The starting design was a 116-residue nanobody that could not be placed with any confidence on its target, the regulatory protein RecX from Arthrobacter. Every structure and binding effect described here was predicted by computation rather than measured. Residues are numbered sequentially along each chain, not by an antibody scheme.

Target sequence: MVGTSADSAPSQDAEPGPEPDPREPPRSQEEWSSEARSVLLRQLALAPRSRRQLASKLAERDVPVDVADALLDRFEEVKLIDDAEFSRMWVRSRAEGKSLSRSVLRRELADKGIDADLAETALLQLTDDDEYERARELVRRRARSGVDPADRQARDKEVRRLVGMLARKGYGPGMGFSVVRDVLAERESDDVDGPDALLEDPGT

Starting nanobody: QLQLVESGGGLVQAGGSMRLSCAASGTEPPDFMGWHRQAPGKQRELVAKIIGFATTPDDSVKGRFTISRDNTKNTVYLQMNSLKVEDTAVYYCAATGDSPDVLVYWGQGTQVTVSS

Structure prediction before any mutation:
């Protein structure tokens, strides 16, 4: 028999209490802050992040809320976190890269934890004219060549296809129909080099 | 123990240009480097930053100031054009290091004075 009745690893109850194991120093506020800081810096080095995104990452790592909030406040003070900047960059990137409407962008910003006032400020970068012209450019890129404008069924099918594509980008049906109609009409009058133009004038 | 050394400040006339430099000690570039400034009687404010590969001038200096980095020299630069009297401030280089105790290391600052 052995005198090392060594099952003396008492009882750090697995309860996630605030109280540390007396034999080991508790995880201090400084240790939590150091871990949280490393997480935040790695996340920010990868991409722009909103405060909510960063807070969620700290919560996944079980950082105490008061430590997380204090550190996030300090990051905001030095502009390592800047939700206004994040919102502006998000709006520009998504509007230019994906041709999304302001309605969809507003929803995306809300999902990122951006409050409504900040989101509206970021959306001021986009005018109604910019949004309409962005939809027109998207339709111009996606419109199929060779659709006979005198073939009503083919034209209606193309209109429905293009309006559906705009709806997925967040453009309402009224604006979508208007944009598609305008672009298709422009192509019919401006498309001098189109196949029909070439075929119509071989002999004069 | 990251050390930051600013240089390039001084006196310049309004409308002029100036380039600030900040050399960071160590063998690896910090993940974050930036420039802040503090005018007399004002709070320290961000001027421009680099996080990872993305550079961002603050809106207050957009179009006039450009931040850049030379990774071979572990150095960040602030090119300041079209300087105005209100740009007069002490400019501080800032960077993150790996220390658990210090969020941001600061240089001692360099004075920029824009005269009319």
């Amino acid at each position: 028999m052995v005198g090392t009745s060594a099952d003396s690893a008492p009882s750090q109850d697995a309860e996630p209490g605030p109280e540390p194991d007396p034999r080991e120093p508790p995880r201090s506020q400084e240790e939590w802050s150091s871990e949280a800081r490393s997480v935040l810096l790695r996340q920010l080095a990868l991409a722009p992040r909103s405060r909510r995104q960063l807070a969620s990452k700290l919560a996944e790592r079980d950082v105490p809320v008061d430590v997380a909030d204090a550190l996030l406040d300090r990051f905001e003070e030095v502009k390592l976190i800047d939700d206004a900047e994040f919102s502006r960059m998000w709006v520009r990137s998504r509007a230019e890269g994906k041709s999304l409407s302001r309605s969809v962008l507003r929803r995306e910003l809300a999902d990122k934890g951006i409050d409504a006032d900040l989101a509206e400020t970021a959306l001021l970068q986009l005018t109604d004219d910019d949004e309409y012209e962005r939809a027109r450019e998207l339709v111009r890129r996606r419109a199929r060549s060779g659709v006979d404008p005198a073939d009503r069924q083919a034209r209606d099918k193309e209109v429905r296809r293009l309006v559906g594509m705009l709806a997925r980008k967040g453009y309402g049906p009224g604006m979508g129909f208007s944009v598609v109609r305008d672009v298709l009409a422009e192509r019919e009058s401006d498309d001098v080099d189109g196949p029909d133009a070439l075929l119509e004038d071989p002999g004069t | 123990q990251l050390q930051l050394v600013e240089s390039g400040g001084g006196l310049v006339q309004a409308g002029g240009s100036m380039r600030l430099s900040c050399a960071a000690s160590g063998t690896e570039p910090p993940d974050f480097m930036g420039w802040h400034r503090q005018a007399p009687g004002k709070q320290r404010e961000l001027v421009a930053k680099i996080i990872g590969f993305a550079t961002t001038p603050d809106d207050s200096v957009k179009g006039r100031f450009t931040i850049s980095r030379d990774n071979t020299k572990n150095t960040v630069y602030l090119q300041m054009n079209s300087l105005k009297v209100e740009d007069t401030a002490v400019y501080y280089c800032a960077a993150t290091g790996d220390s658990p105790d210090v969020l941001v290391y600061w240089g001692q600052g360099t004075q920029v004075t824009v005269s009319s």

The first design made the CDR3 swap T96→L, and computed binding went up sharply. The nanobody now took a defined position, with its L96 against target F75 and V78. Leucine is longer than threonine and lacks the hydroxyl, so it probably made a better partner for this nonpolar patch of helix. This design became the parent sequence.

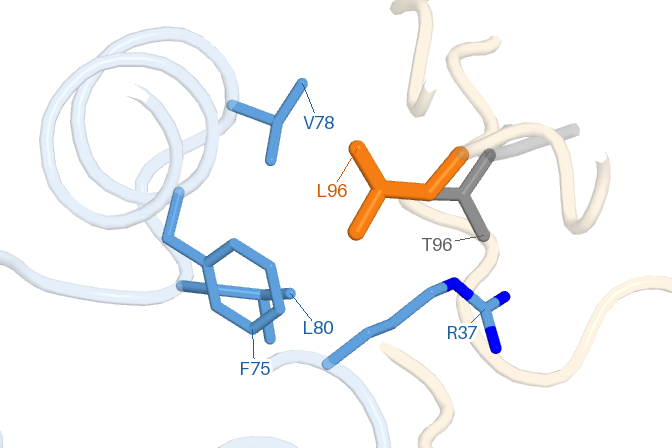
T96→L near target R37, F75, V78 and L80, with the old binder laid onto the new pose, the old side chain in gray, the new in orange and target residues in blue. Each close-up shows one of several predicted models, with close polar atoms joined by dashes; the discussion ignores those that don't recur across predictions.

D31→E + V102→S was favored by the calculation. In CDR1, D31 had formed a salt bridge with target R37 and leaned on target L41, whereas E31 kept only the L41 contact. In CDR3, V102 had rested against target R37 and L71, and S102 hydrogen-bonded to R37 instead. The arginine thus changed polar partners, though neither swap can be credited alone. Both were carried forward.

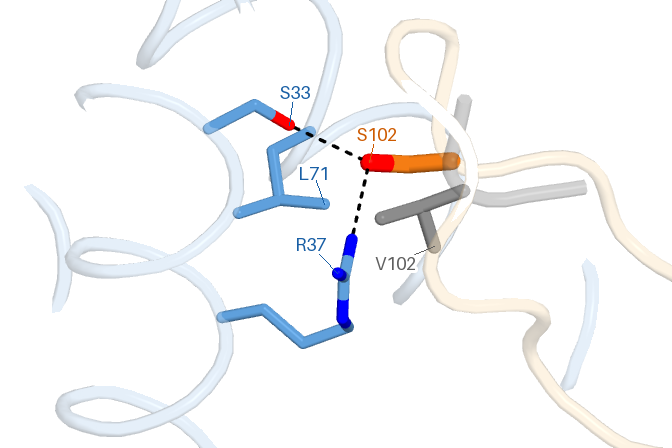
V102→S with target S33, R37 and L71.

With L96→W, computed binding fell steeply. L96 had been lying against target F75 and L80, but the tryptophan met V78 and L80, and the nanobody shifted. Binder F32 moved from target V78 to L41 and A45, and binder L103 reached target F75. Meanwhile binder E31 left target L41, and framework H36 lost its hydrogen bond to the target's V78 backbone. The indole was probably too bulky for the original fit, and leucine stayed.

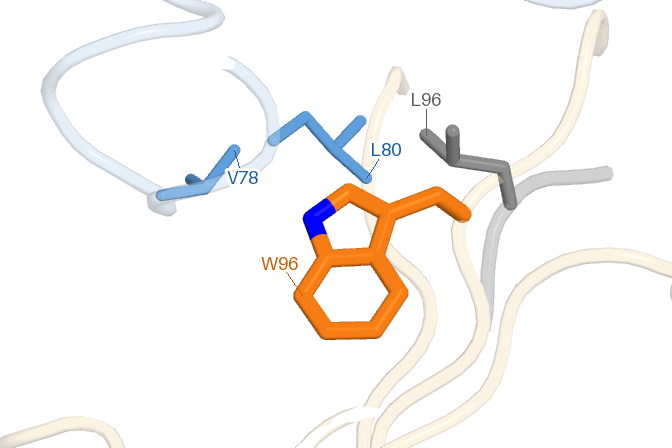
L96→W beside target V78 and L80, with the old binder laid onto the new pose.

K49→L + G97→Y + L103→Y was predicted to be very harmful. In the parent sequence, K49 had grazed target L80, L103 had grazed target R74, and the G97 backbone had hydrogen-bonded to target R37. Afterward the nanobody had no reliable placement. A large ring in place of glycine may have distorted CDR3, but any of the swaps could have contributed, and none was kept.

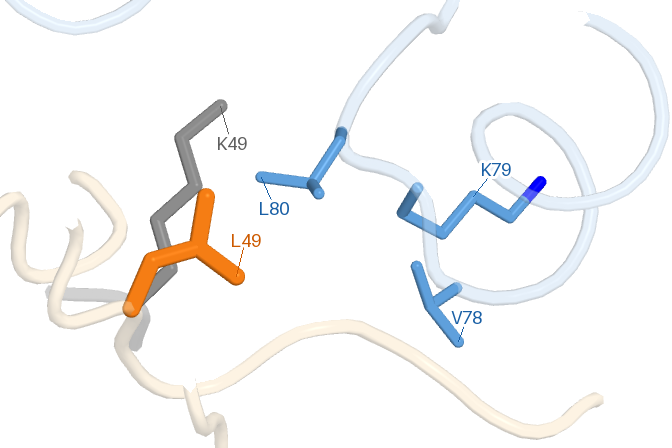
K49→L with target V78, K79 and L80.

L103→E left computed binding about where it was. Like the leucine, the glutamate only brushed target R74, so the opposite charges produced no salt bridge. Binder L96 picked up a contact with target V78 to no evident benefit, and the parent sequence was retained.

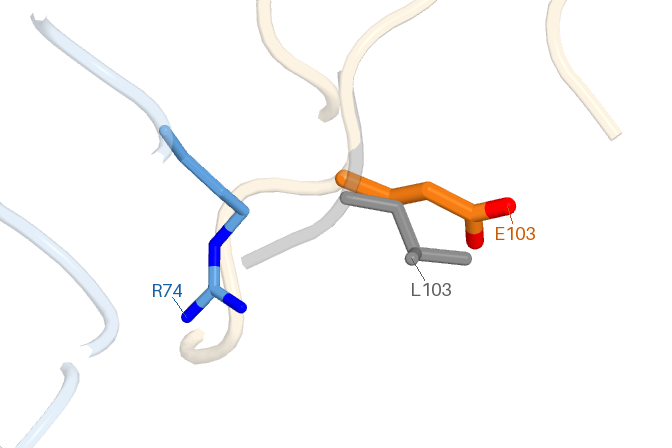
L103→E next to target R74.

The calculation strongly disfavored F32→V + K49→T + S102→D. Binder F32 had covered target V78 and L80, binder K49 had lightly touched that same L80, and binder S102 had hydrogen-bonded to target R37. The new design could not be positioned with confidence and was dropped. Shrinking F32 may have removed useful nonpolar surface, although that swap was not tested separately.

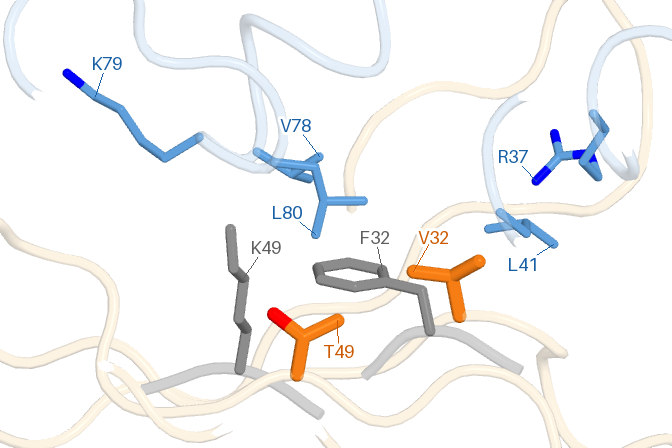
F32→V and K49→T with target R37, L41, V78, K79 and L80.

Computed binding went up with F53→G + A54→V + D101→S. In CDR2, position 53 made no lasting contact before or after, while V54 sat against target A45 as the smaller alanine had. In CDR3, D101 had only skimmed target R74, whereas S101 formed a backbone hydrogen bond to it. That bond, fuller packing by valine or a more flexible CDR2 could each have helped. All three swaps entered the parent sequence.

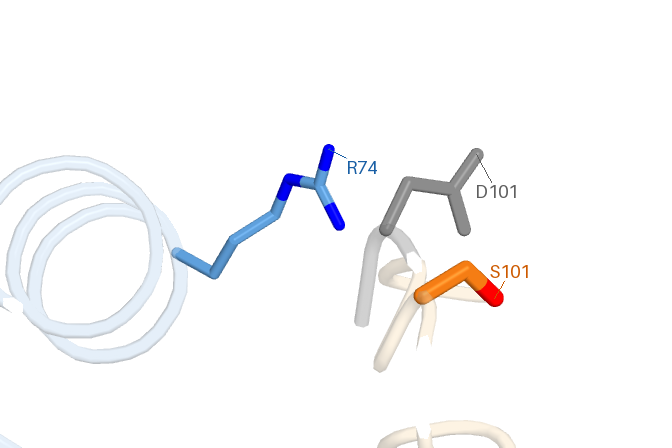
D101→S beside target R74.

G52→L was predicted to be harmless, but no more than that. The CDR2 glycine had made no consistent contact. Leucine reached target L41 and R42, and binder E31 gained a salt bridge with target R37. These added contacts did not explain the flat result, and the swap was not adopted.

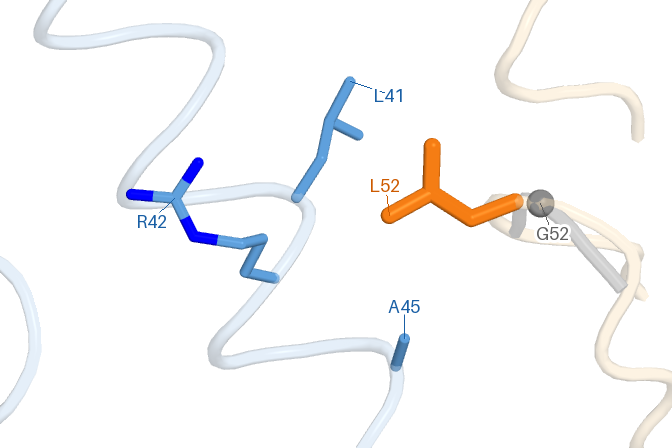
G52→L with target L41, R42 and A45.

Under T55→I + S99→N + V104→F, computed binding went down. Position 55 still had no stable contact, and position 99 exchanged packing against target S34 for a glancing touch on R37. V104 had lain against target R74, E77 and V78, while F104 met V78 and L80. Binder L96 gained target R37 and L41, but binder F32 lost target V78, binder I51 lost target L80, and binder S102 lost its hydrogen bond to target R37. The losses may have outweighed the gains, and the parent sequence stood.

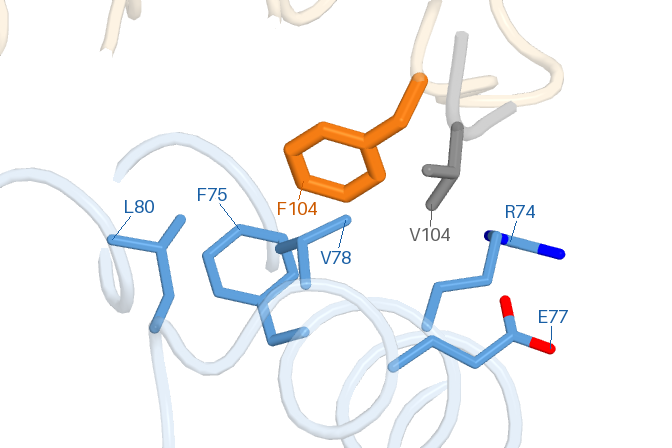
V104→F among target R74, F75, E77, V78 and L80.

D58→E + S101→L + S102→T made little difference to the calculation. E58 kept a negative charge near target E85, just as D58 had. L101 gave up the backbone hydrogen bond to target R74, T102 rested against target R37 instead of hydrogen-bonding to it, and binder K49 settled onto target L80. New packing may have offset the lost polar contacts. The swaps were set aside.

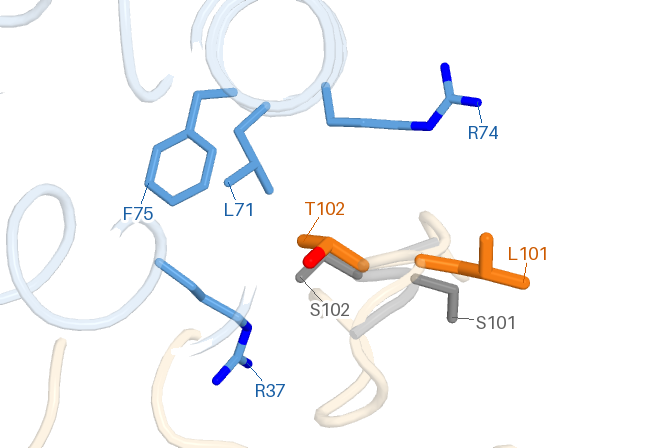
S101→L and S102→T with target R37, L71, R74 and F75.

F32→L + L96→F + G97→L brought a large drop in computed binding. The parent sequence had F32 on target V78 and L80, L96 on target F75, and the G97 backbone bonded to target R37. With all three changed, no dependable pose remained, and the design was discarded. Crowding at binder positions 96 and 97 would fit the earlier results with bulky residues there, though losing the F32 ring may also have mattered.

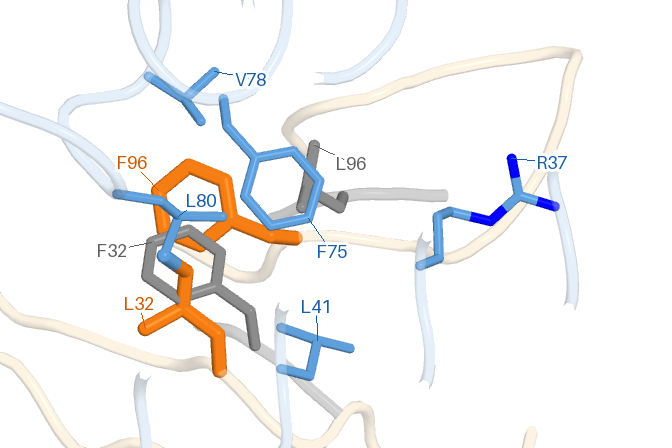
F32→L and L96→F with target R37, L41, F75, V78 and L80.

G52→L + P57→Y + V104→F was predicted to be helpful. L52 again reached target L41 and R42, while position 57 made no regular contact either way. Compared with valine, F104 kept target R74 and V78, left E77, and added the nonpolar F75 and L80. Binder L96 moved from target F75 to R37, binder E31 formed a salt bridge with that arginine, and binder K49 met target L80. Binder F32 lost target V78, and binder S102 lost its hydrogen bond to target R37.

In the calculation, G52→L had been neutral alone and V104→F had belonged to a disfavored design, so their value may have depended on the accompanying swaps. An indirect effect of Y57 could not be excluded. This design became the parent sequence.

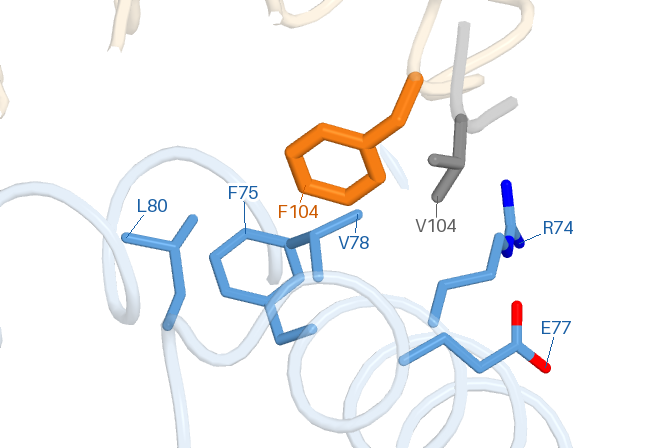
V104→F with target R74, F75, E77, V78 and L80.

Computed binding held steady with E28→Y. Neither side chain at this CDR1 position engaged the target consistently, which probably explains why trading a charge for an aromatic ring mattered so little. E28 was retained.

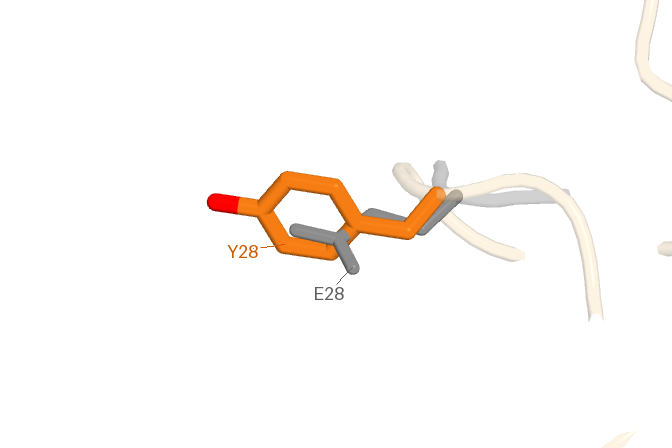
E28→Y, with no target residue close enough to be drawn.

The calculation was indifferent to P29→E + S99→D. Position 29 had no persistent contact before or after, and D99 only grazed target R37, as the serine had. Neither new acid formed a salt bridge with the target, and neither was kept.

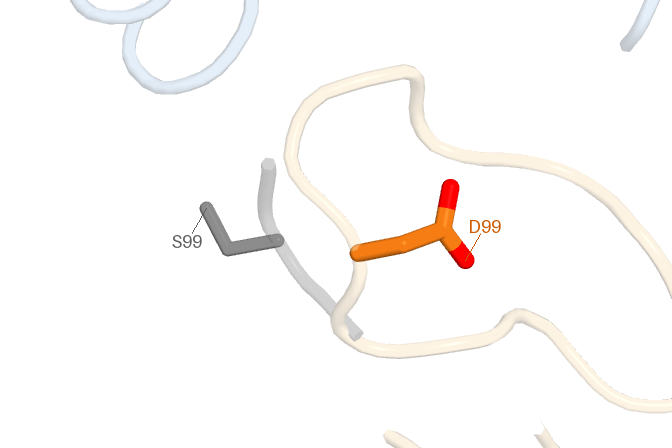
S99→D, with the old binder laid onto the new pose and no target residue near enough to be drawn.

G97→A + S99→Y was predicted to be neutral. A97 preserved the backbone hydrogen bond to target R37, suggesting that there was room for a methyl group. Position 99 went from brushing target R37 to packing against target E30. Binder S101 exchanged its backbone bond to target R74 for hydrogen bonds to target E30 and S33, apparently an even trade. The parent sequence did not change.

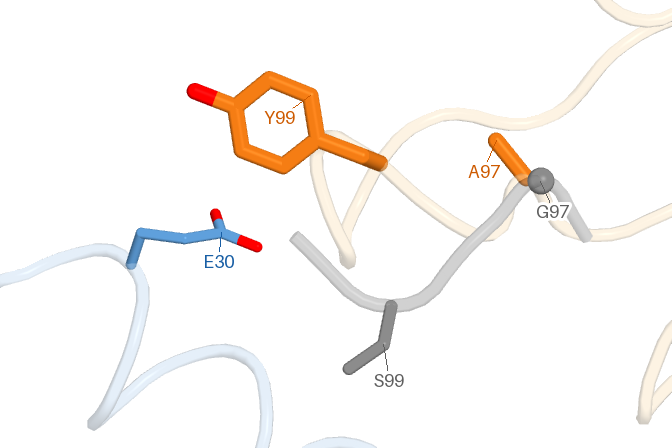
G97→A and S99→Y near target E30, with the old binder laid onto the new pose.

S99→D on its own moved computed binding neither clearly up nor down. Aspartate, like serine, stayed at the fringe of target R37, probably too loosely engaged for its charge to count. The swap was not taken up.

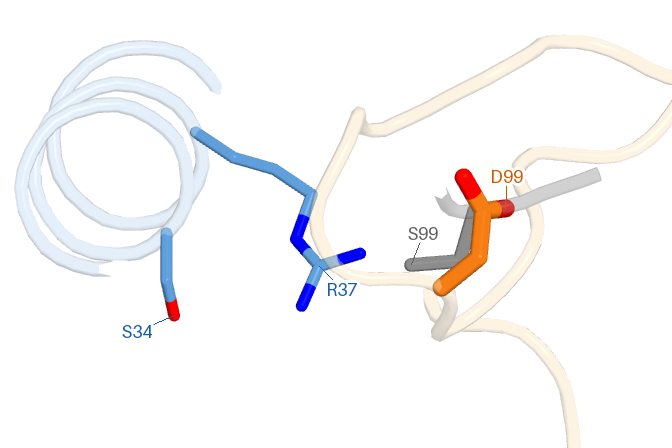
S99→D with target S34 and R37.

The best design overall was the one produced by G52→L + P57→Y + V104→F, which also inherited D31→E + F53→G + A54→V + T96→L + D101→S + V102→S. Its computed binding was far above that of the starting nanobody, although its interface was predicted with only moderate confidence.

Final nanobody: QLQLVESGGGLVQAGGSMRLSCAASGTEPPEFMGWHRQAPGKQRELVAKIILGVTTYDDSVKGRFTISRDNTKNTVYLQMNSLKVEDTAVYYCAALGDSPSSLFYWGQGTQVTVSS

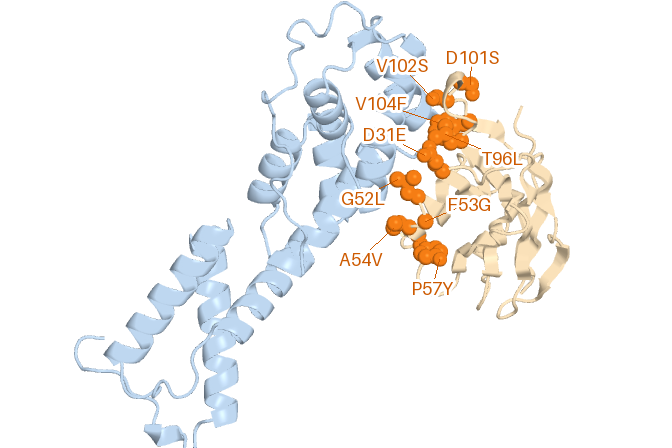
The whole final complex, with the target in pale blue, the binder in pale orange and the side chains that differ from the start as orange spheres.

Against this target, the predictions favored nonpolar cover for two patches. Around target F75, V78, K79 and L80, this came from the binder's aromatic F32, F104 and W106, together with L46 and the long side chain of K49. Around target L41, L44 and A45, it came from the binder's aliphatic I51, L52, V54 and L96. Leucine at 96 was the only swap predicted to help on its own. The favored design also gave the target's arginines polar partners. Binder E31 and the G97 backbone met target R37, the binder's S101 and S102 backbones met target R74, and binder D59 formed a salt bridge with target R92. Binder H36 added a hydrogen bond to the target's V78 backbone.

The predictions argued against tryptophan at binder position 96. They also disfavored designs with phenylalanine at 96, a large residue at 97, a smaller one at 32 or a replacement for K49, although those swaps were only seen in combination. Acids at binder positions 99 and 103 brought no computed gain despite the nearby target arginines, and neither did changes at positions 28 and 29, outside the interface.